Target, the CRISPR-associated endoribonuclease Cas2 from bacteria: MARRRHLIAYDIADERRLRRVVKVMESYGERLQYSVFLCDMSPGGLARWRSEILDVIDLSVDSVVVIDVGSPGQEDLTVIGAPRTLPRSGAMIV
Starting binder, a nanobody: QVQLVESGGGLVQAGGSLRLSCTASGRSVSSLIMAWFRQAPGKEREFLATVDGSRGSTYYMDSVKGRFTISRDKGKNTVYLQMDSLKPEDTAVYYCTAIDLSRGPSVYWGQGTQVTVSS

The predicted pose of the binder on its target:
């Protein structure tokens, strides 16, 4: 159940929902930009994240994109500010 | 719907510089989140850097921070990756990616451009 690195970008149409989405994202990873996060998640973590995000967003007007950008590595020592290697990526639409 | 064409790859000596281009069609780069990846032989694809097209903010992974710079030319609908102080380990196929957060499927990939850094 190795963790995979995910690049997650979103566009949330409502300010209150946006703040709630950001709080969810902060519990899963690191903000890279205003609406872009990098999250290292196992398949179980991804499933939990998806459930939490779906509880917050309005699917008729909000958009979330998830790209699998690879393995953070066996050691997870990206920890000391060392860059993480970004292997093969995939995408999904929430 | 969005097409991306990378160019500018080639052979360069270690310590040299190279500028890659990614030209988009179908959407303005100002409406997209653009990203650069690379894939070396036998390795998984590596995320390098991203720019928010509307806000102009950038992020760089530590492996390339300080050496690589993203810039944009809105008139040409093009995003650039300036690569300085190149090392043999930068040898890879470089891919441009566009993330479109408007409606519908939202991730597009270019075909890649080869960069080879000789020692």
């Amino acid at each position: 159940m190795a963790r995979r690195r995910h690049l997650i970008a979103y566009d949330i149409a409502d300010e209150r929902r946006l703040r709630r989405v950001v709080k969810v994202m902060e519990s899963y990873g690191e903000r890279l930009q205003y609406s872009v996060f990098l999250c290292d998640m196992s398949p179980g973590g991804l499933a939990r994240w998806r459930s939490e995000i779906l509880d917050v967003i309005d699917l008729s007007v909000d958009s979330v994109v998830v790209i699998d950008v690879g393995s953070p590595g066996q050691e997870d020592l990206t920890v000391i500010g060392a860059p993480r290697t970004l292997p093969r990526s995939g995408a999904m639409i929430v | 719907q969005v097409q991306l064409v990378e160019s500018g790859g080639g052979l360069v000596q270690a310590g040299g510089s190279l500028r890659l281009s990614c030209t988009a069609s179908g959407r303005s780069v100002s409406s997209l989140i653009m990203a650069w990846f690379r894939q070396a032989p036998g390795k998984e694809r590596e995320f390098l850097a991203t720019v928010d097209g509307s806000r102009g903010s950038t992020y760089y992974m530590d492996s390339v921070k300080g050496r690589f710079t993203i810039s944009r030319d809105k008139g040409k609908n093009t995003v650039y990756l300036q690569m300085d102080s190149l090392k043999p380990e930068d040898t890879a196929v470089y891919y441009c990616t566009a993330i479109d957060l408007s409606r519908g499927p939202s991730v597009y990939w270019g075909q890649g451009t080869q960069v080879t850094v000789s020692s």

Nobody has measured binding here: every structure and every outcome below is computed by a structure prediction model. Residues are numbered sequentially along each chain, not by an antibody scheme.

Step 1: R55V

Does R55V, a mutation in CDR2 of the starting design, confer improved recognition of Cas2?

Prediction: No, recognition is expected to worsen. In the starting design, the binder's Arg55 lies against the target's Tyr34. Val55 makes no steady contact with the target, and the modelled pose shifts. A likely reason is size: valine is much shorter than arginine and may not reach the tyrosine. The starting design remains the running best.

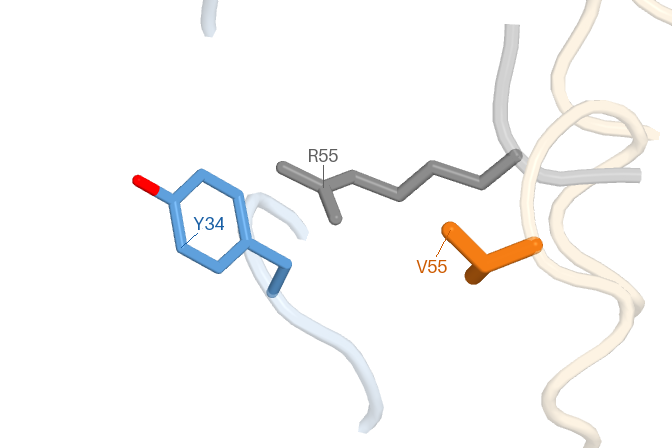
Close-up of R55V near the target's Tyr34, with the old side chain in gray, the new one in orange and the target in blue. These views use one predicted model apiece and draw its polar contacts as dashes; the description keeps to bonds found in a majority of the models.

Step 2: L101I and S106D

If the L101I, S106D variant were made, with both mutations in CDR3, would it lose grip on the target?

Prediction: Yes, its grip is expected to loosen greatly. Leu101 of the binder packs against the target's Ala9, Tyr10, Asp11 and Val65, and its backbone hydrogen-bonds to Ser63. Ser106 only grazes the target's Ile93. The model cannot place the variant reliably, so no new contacts can be read. The aspartate may fit poorly because it brings charge near a nonpolar isoleucine, but the two mutations cannot be separated. The starting design stays in place.

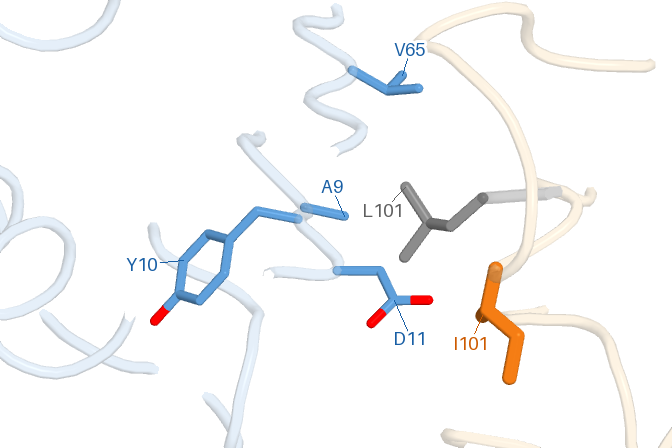
Close-up of L101I, the variant laid onto the earlier design's pose, with the target's Ala9, Tyr10, Asp11 and Val65.

Step 3: D52S and P105R

Does pairing D52S in CDR2 with P105R in CDR3 reduce binding to the target?

Prediction: Yes, it is expected to reduce it greatly. Both original residues have only light contact with the target, Asp52 with Gln33 and Pro105 with Ile93. The variant has no dependable pose. One possible reason is that arginine puts a long, charged side chain beside nonpolar Ile93, though the share of each mutation is unknown. The running best is still the starting design.

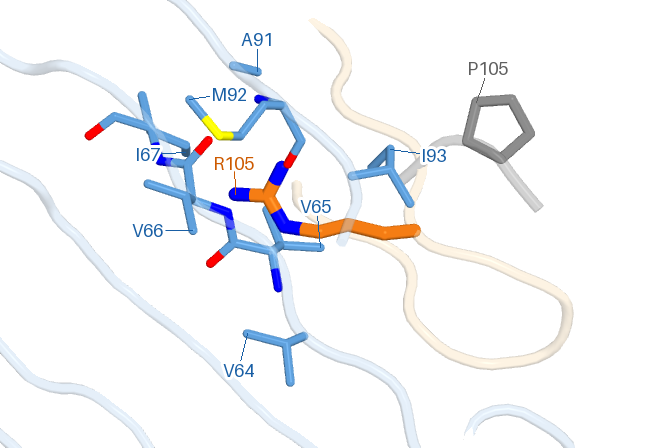
Close-up of P105R, the variant laid onto the earlier design's pose, with target residues Val64 to Ile67 and Ala91 to Ile93.

Step 4: I99V

Does I99V, in CDR3, confer improved recognition of the target?

Prediction: No, recognition is expected to worsen greatly. Ile99 of the binder packs on the target's Val65 and Ile67, a nonpolar side chain meeting nonpolar neighbors. Valine is also nonpolar but slightly smaller, so it may fill this contact less well. That alone hardly accounts for so large a predicted drop, and the variant's pose is too uncertain to show more. The starting design is kept.

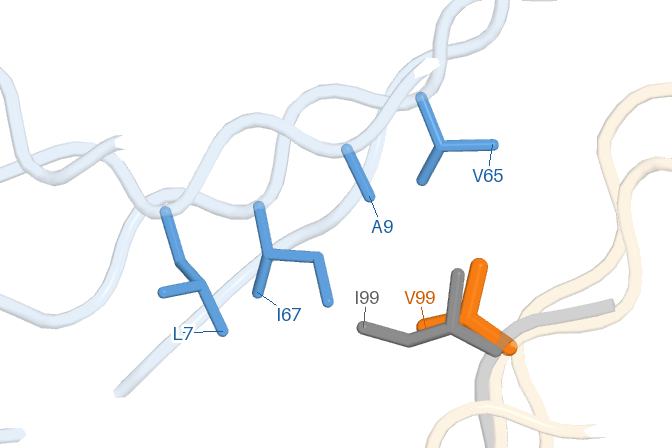
Close-up of I99V, the variant laid onto the earlier design's pose, with the target's Leu7, Ala9, Val65 and Ile67.

Step 5: I33V and R55A

If the I33V, R55A variant were made, changing CDR1 and CDR2 together, would it lose grip on the target?

Prediction: Yes, its grip is expected to loosen. Ile33 of the binder packs on the target's Val36, while Arg55 rests on Tyr34. Both replacements are smaller, so both contacts may be weakened, but the model gives no trustworthy pose to confirm it. R55V already fared worse alone, which fits a role for position 55 without settling what I33V does. The starting design carries forward again.

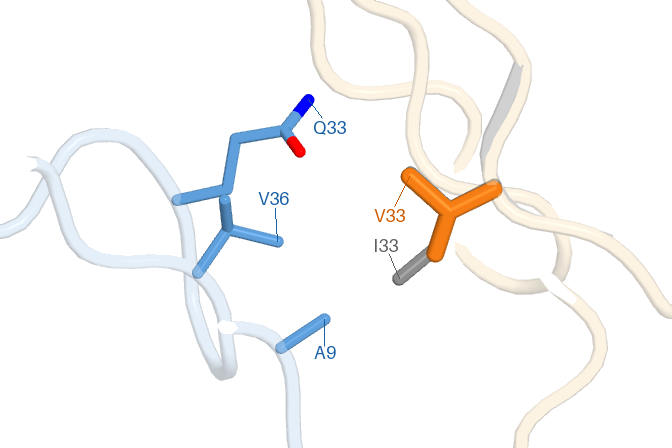
Close-up of I33V, the variant laid onto the earlier design's pose, with the target's Ala9, Gln33 and Val36.

Step 6: D52H, R55H and L101F

Does combining D52H and R55H in CDR2 with L101F in CDR3 reduce binding to the target?

Prediction: No, it is expected to increase it. His52 now packs on the target's Tyr34, and its backbone hydrogen-bonds to Gln33, which Asp52 merely brushed. His55 keeps the contact with Tyr34 that Arg55 had. Phe101 still packs on Ala9, Tyr10, Asp11 and Val65, and packs on Ser63 in place of the old backbone hydrogen bond.

The pose shifts as well. The binder's Thr50 gains a hydrogen bond to Gln33, and Ser57 exchanges its backbone bond to Gln33 for side-chain bonds to Gln33 and to the backbone of Tyr34. Aromatic side chains may suit Tyr34 and the mixed surface around Val65, but no single mutation can take the credit. This triple variant becomes the running best.

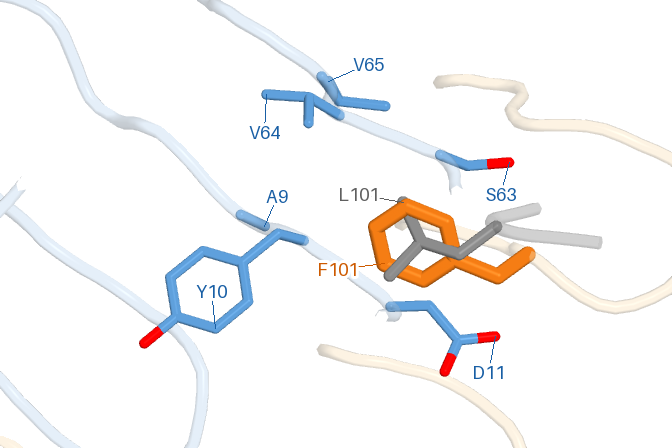
Close-up of L101F with the target's Ala9, Tyr10, Asp11, Ser63, Val64 and Val65.

Step 7: I99V and P105N

Does adding I99V and P105N, both in CDR3, confer improved recognition of the target?

Prediction: No, recognition is expected to worsen greatly. In the running best, Ile99 packs on the target's Ala9, Val65 and Ile67, and Pro105 packs on Ser63. The variant cannot be positioned with confidence. I99V also did badly alone in the earlier background, so the smaller valine may again be part of the trouble; what P105N adds is unclear. The triple variant is retained.

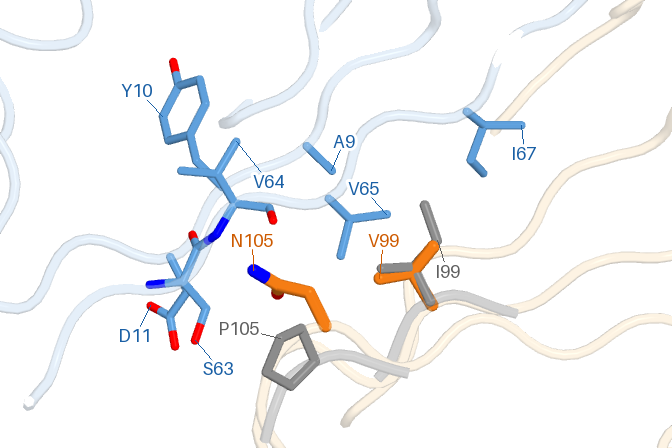
Close-up of I99V and P105N, the variant laid onto the earlier design's pose, with target residues including Ala9, Ser63, Val65 and Ile67.

Step 8: H55K

If the H55K variant were made, changing CDR2 of the running best, would it lose grip on the target?

Prediction: No, its grip is expected to tighten. Lys55 still packs on the target's Tyr34, so the direct contact is kept. The pose shifts, and the framework gains: Glu44 and Arg45 of the binder pack on Gly70, and the Arg45 side chain hydrogen-bonds to the backbone of Ser71. In exchange, His52 loses its backbone bond to Gln33, and Ser57 loses its bond to the backbone of Tyr34. Lysine's length and flexibility may let it hold Tyr34 in the shifted pose. H55K is carried forward.

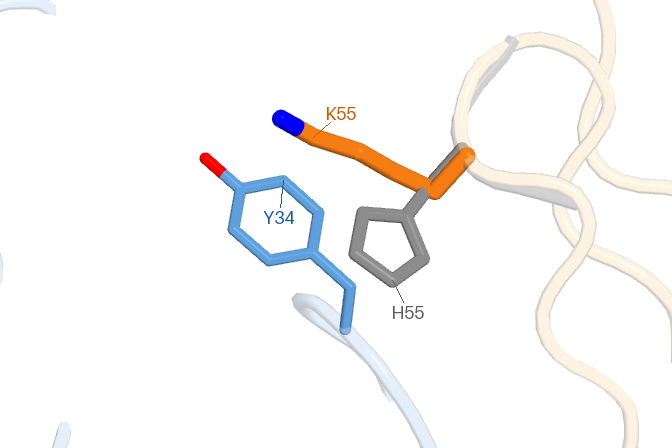
Close-up of H55K, the old binder laid onto the new pose, with the target's Tyr34.

Step 9: K55H and G104N

Does pairing K55H in CDR2 with G104N in CDR3 reduce binding to the target?

Prediction: Yes, it is expected to reduce it. His55 still packs on the target's Tyr34, and the hydrogen bonds from His52 and Ser57 return. Arg45, however, loses both its packing on Gly70 and its bond to Ser71, and Ile99 loses Ala9. Trp109 of the binder gains Glu75, while Asn104 makes only faint contact with Pro83 and Arg84. The result agrees with the previous step, where lysine was favored over histidine, but G104N may contribute too. Lys55 and Gly104 stay.

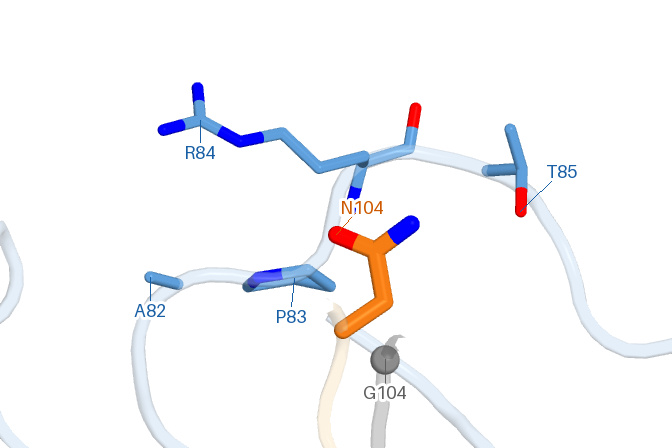
Close-up of G104N with the target's Ala82, Pro83, Arg84 and Thr85.

Step 10: S57K

Does S57K, in CDR2, confer improved recognition of the target?

Prediction: No, recognition is expected to worsen greatly. The side chain of the binder's Ser57 hydrogen-bonds to the target's Gln33. Lysine is far longer and carries a charge, so it may not fit where the small serine does. No reliable pose emerges to show where it goes. Ser57 stays in the running best.

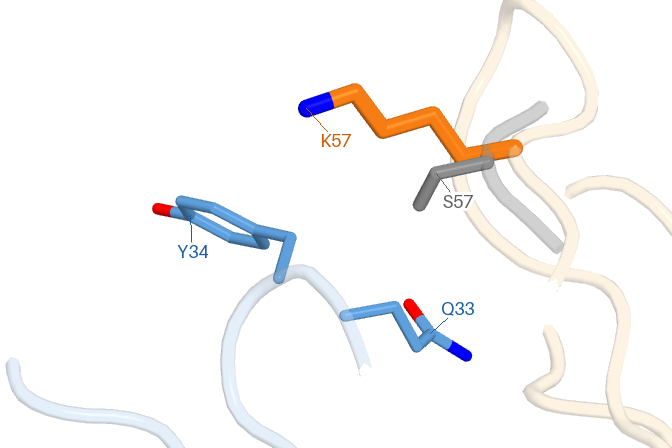
Close-up of S57K, the variant laid onto the earlier design's pose, with the target's Gln33 and Tyr34.

Step 11: H52S, S102L and P105L

If the H52S, S102L, P105L variant were made, with one mutation in CDR2 and two in CDR3, would it lose grip on the target?

Prediction: Yes, its grip is expected to loosen greatly. His52 packs on the target's Tyr34, and Pro105 packs on Ser63 and Val79; Ser102 has no steady contact. Serine at position 52 is small and not aromatic, so it may give up the packing on Tyr34. With three mutations and no firm pose, the blame cannot be divided. The running best is unchanged.

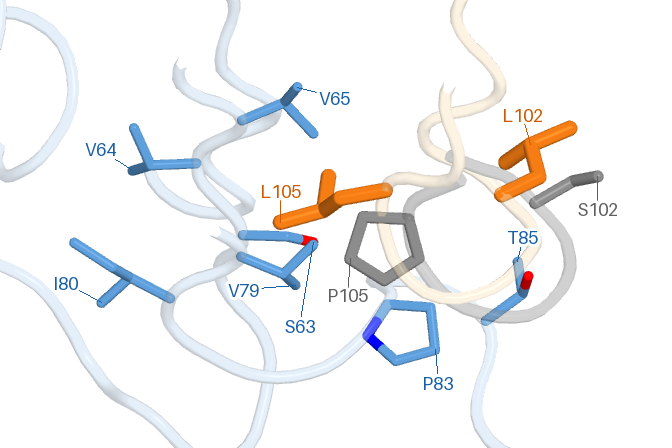
Close-up of P105L and S102L, the variant laid onto the earlier design's pose, with target residues including Ser63, Val79 and Pro83.

Step 12: R103L

Does R103L, in CDR3, reduce binding to the target?

Prediction: Yes, it is expected to reduce it greatly. This is surprising from the contacts alone, since the binder's Arg103 only skims the target's Pro83. The mutation removes a positive charge, but nothing in the modelled interface shows why that should matter so much, and the variant's own pose is unreliable. Arg103 is kept.

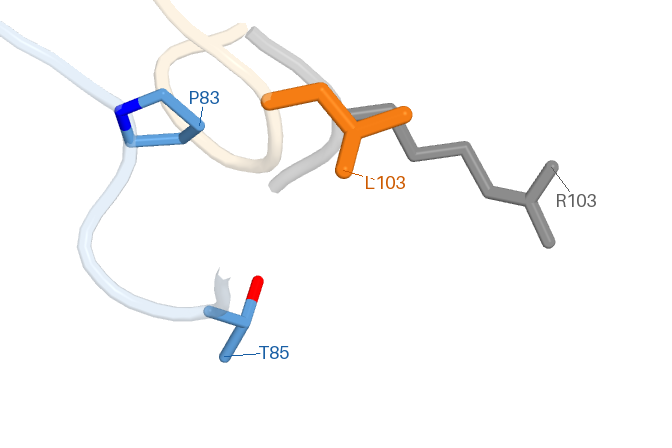
Close-up of R103L, the variant laid onto the earlier design's pose, with the target's Pro83 and Thr85.

Step 13: F101R and G104K

Does combining F101R and G104K, both in CDR3, confer improved recognition of the target?

Prediction: No, recognition is expected to worsen greatly. Phe101 packs on the target's Ala9, Tyr10, Asp11, Ser63 and Val65, whereas Gly104 lightly touches Pro83. Arginine trades an aromatic ring for a charged chain, which may sit badly beside Ala9 and Val65. The model offers no confident placement, and G104K could also do harm. Phe101 and Gly104 remain.

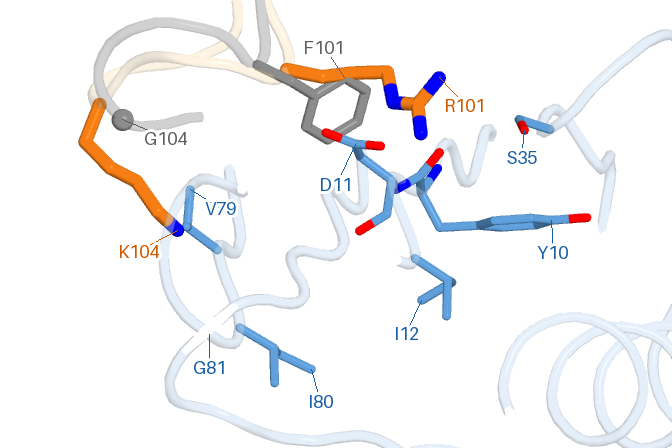
Close-up of F101R and G104K, the variant laid onto the earlier design's pose, with target residues including Tyr10, Asp11 and Val79.

Step 14: T97L and Y108D

If the T97L, Y108D variant were made, with both mutations in CDR3, would it lose grip on the target?

Prediction: No, its grip is expected to tighten. Thr97 has no steady contact, but Leu97 packs on the target's Ile67, a match of nonpolar side chains that may help. Tyr108 brushes Gln74, and Asp108 touches nothing steadily. There are losses too: Arg45 gives up its bond to Ser71, and Ile99 its contact with Ala9. Leu97 has the visible new contact, but the effect of Y108D is not isolated. Both mutations enter the running best.

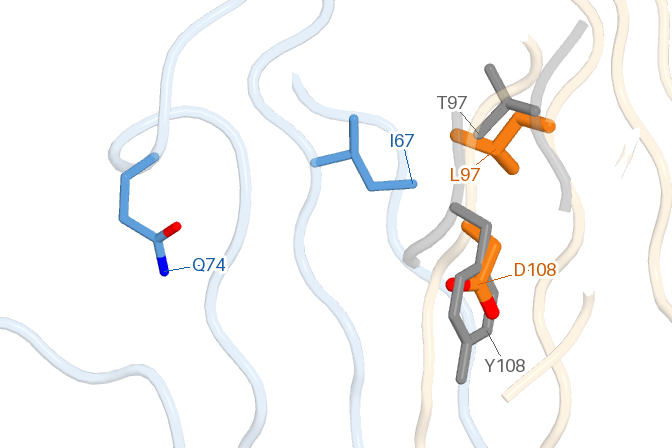
Close-up of T97L and Y108D with the target's Ile67 and Gln74.

Step 15: S106M

Does S106M, in CDR3, reduce binding to the target?

Prediction: Yes, it is expected to reduce it. Neither Ser106 nor Met106 has a steady contact with the target, so the interface does not explain the drop. Methionine is larger and more nonpolar than serine, but how that does harm here cannot be seen. Ser106 stays.

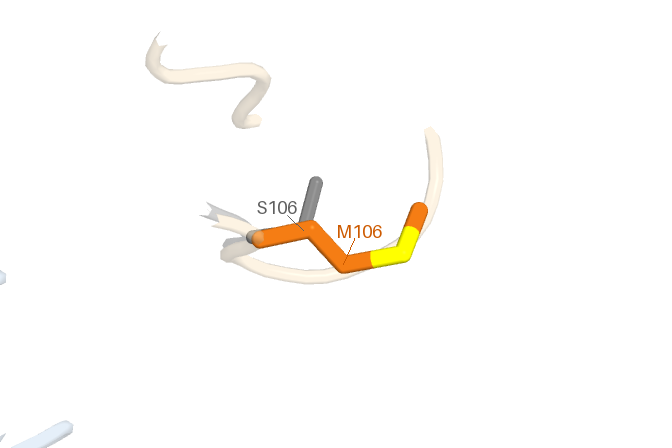
Close-up of S106M, where no target residue is close enough to be drawn.

Step 16: T50S, K55H and S106M

Does combining T50S and K55H in CDR2 with S106M in CDR3 confer improved recognition of the target?

Prediction: No, recognition is expected to worsen greatly. Thr50 of the binder packs on the target's Gln33, and Lys55 on Tyr34. Serine is smaller than threonine and may pack less well, but S106M was already unfavorable alone, and K55H was part of another weaker variant. No sound pose is available to separate them. The running best holds its place.

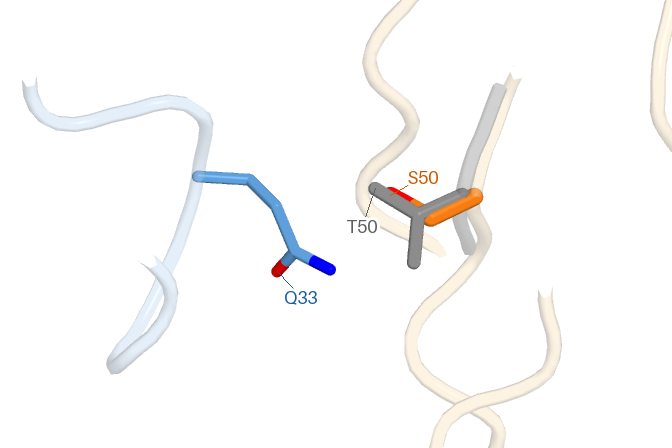
Close-up of T50S, the variant laid onto the earlier design's pose, with the target's Gln33.

Step 17: T50Y, Y59F and L97V

If the T50Y, Y59F, L97V variant were made, with two mutations in CDR2 and one in CDR3, would it lose grip on the target?

Prediction: Yes, its grip is expected to loosen greatly. Tyr50 actually gains contacts, packing on the target's Leu32 and Val36 as well as Gln33, and Phe59 stays on Leu32. But Val97 loses Ile67, and three neighbors lose partners: Ile33 leaves Val36, Phe47 leaves Leu32 and His52 leaves Tyr34. The bulky tyrosine may crowd out established packing, though the three mutations are not separated. The variant is not carried forward.

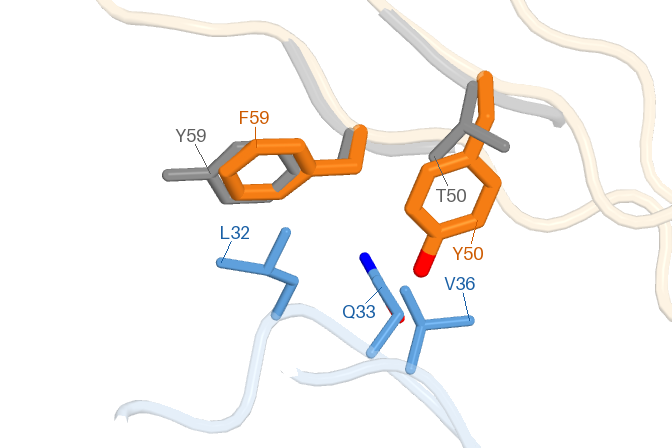
Close-up of T50Y and Y59F, the old binder laid onto the new pose, with the target's Leu32, Gln33 and Val36.

The overall best

The best design is therefore the one reached at step 14. It carries D52H, R55K, T97L, L101F and Y108D relative to the start, and is predicted to bind far better than the starting design.

Final design: QVQLVESGGGLVQAGGSLRLSCTASGRSVSSLIMAWFRQAPGKEREFLATVHGSKGSTYYMDSVKGRFTISRDKGKNTVYLQMDSLKPEDTAVYYCLAIDFSRGPSVDWGQGTQVTVSS

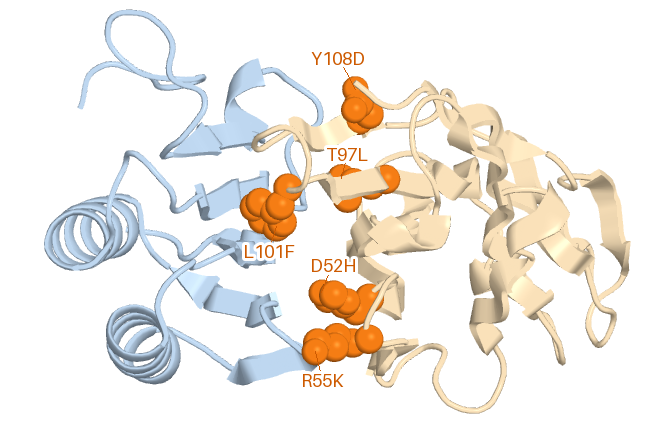
The whole final complex, with the target in pale blue, the binder in pale orange and the side chains that differ from the start as orange spheres.

What does this target want from a binder?

On CDR2, the predictions favor a long lysine at position 55 against the target's Tyr34; valine fared worse than the original arginine, and histidine worse than lysine. Position 57 wants a small serine that can hydrogen-bond to Gln33, not a lysine. Threonine at 50 and histidine at 52 appear to suit Gln33 and Tyr34, but both were tested only alongside other mutations.

On CDR3, the predictions favor nonpolar side chains facing the target's nonpolar strand residues. Isoleucine at 99 is the firmest case, since even valine is strongly disfavored. Leucine at 97, against Ile67, and phenylalanine at 101, around Ala9 and Val65, both arrived in winning combinations, so their individual worth is likely but unproven. Proline at 105 is best left alone: arginine, asparagine and leucine all appeared there in much weaker variants, though never by themselves.

The framework contributes as well. In the final model Phe37 and Phe47 pack on Val69, Glu44 pairs with the target's Arg4, and Arg45 pairs with Asp76. None of these four was varied, so keeping them is simply the cautious choice.

What to avoid, as far as the predictions go, is shortening side chains that already pack well, placing charge in nonpolar contacts, and assuming that a residue with little contact is free to change. Arg103 and Ser106 hardly meet the target, yet replacing either one alone is predicted to weaken binding.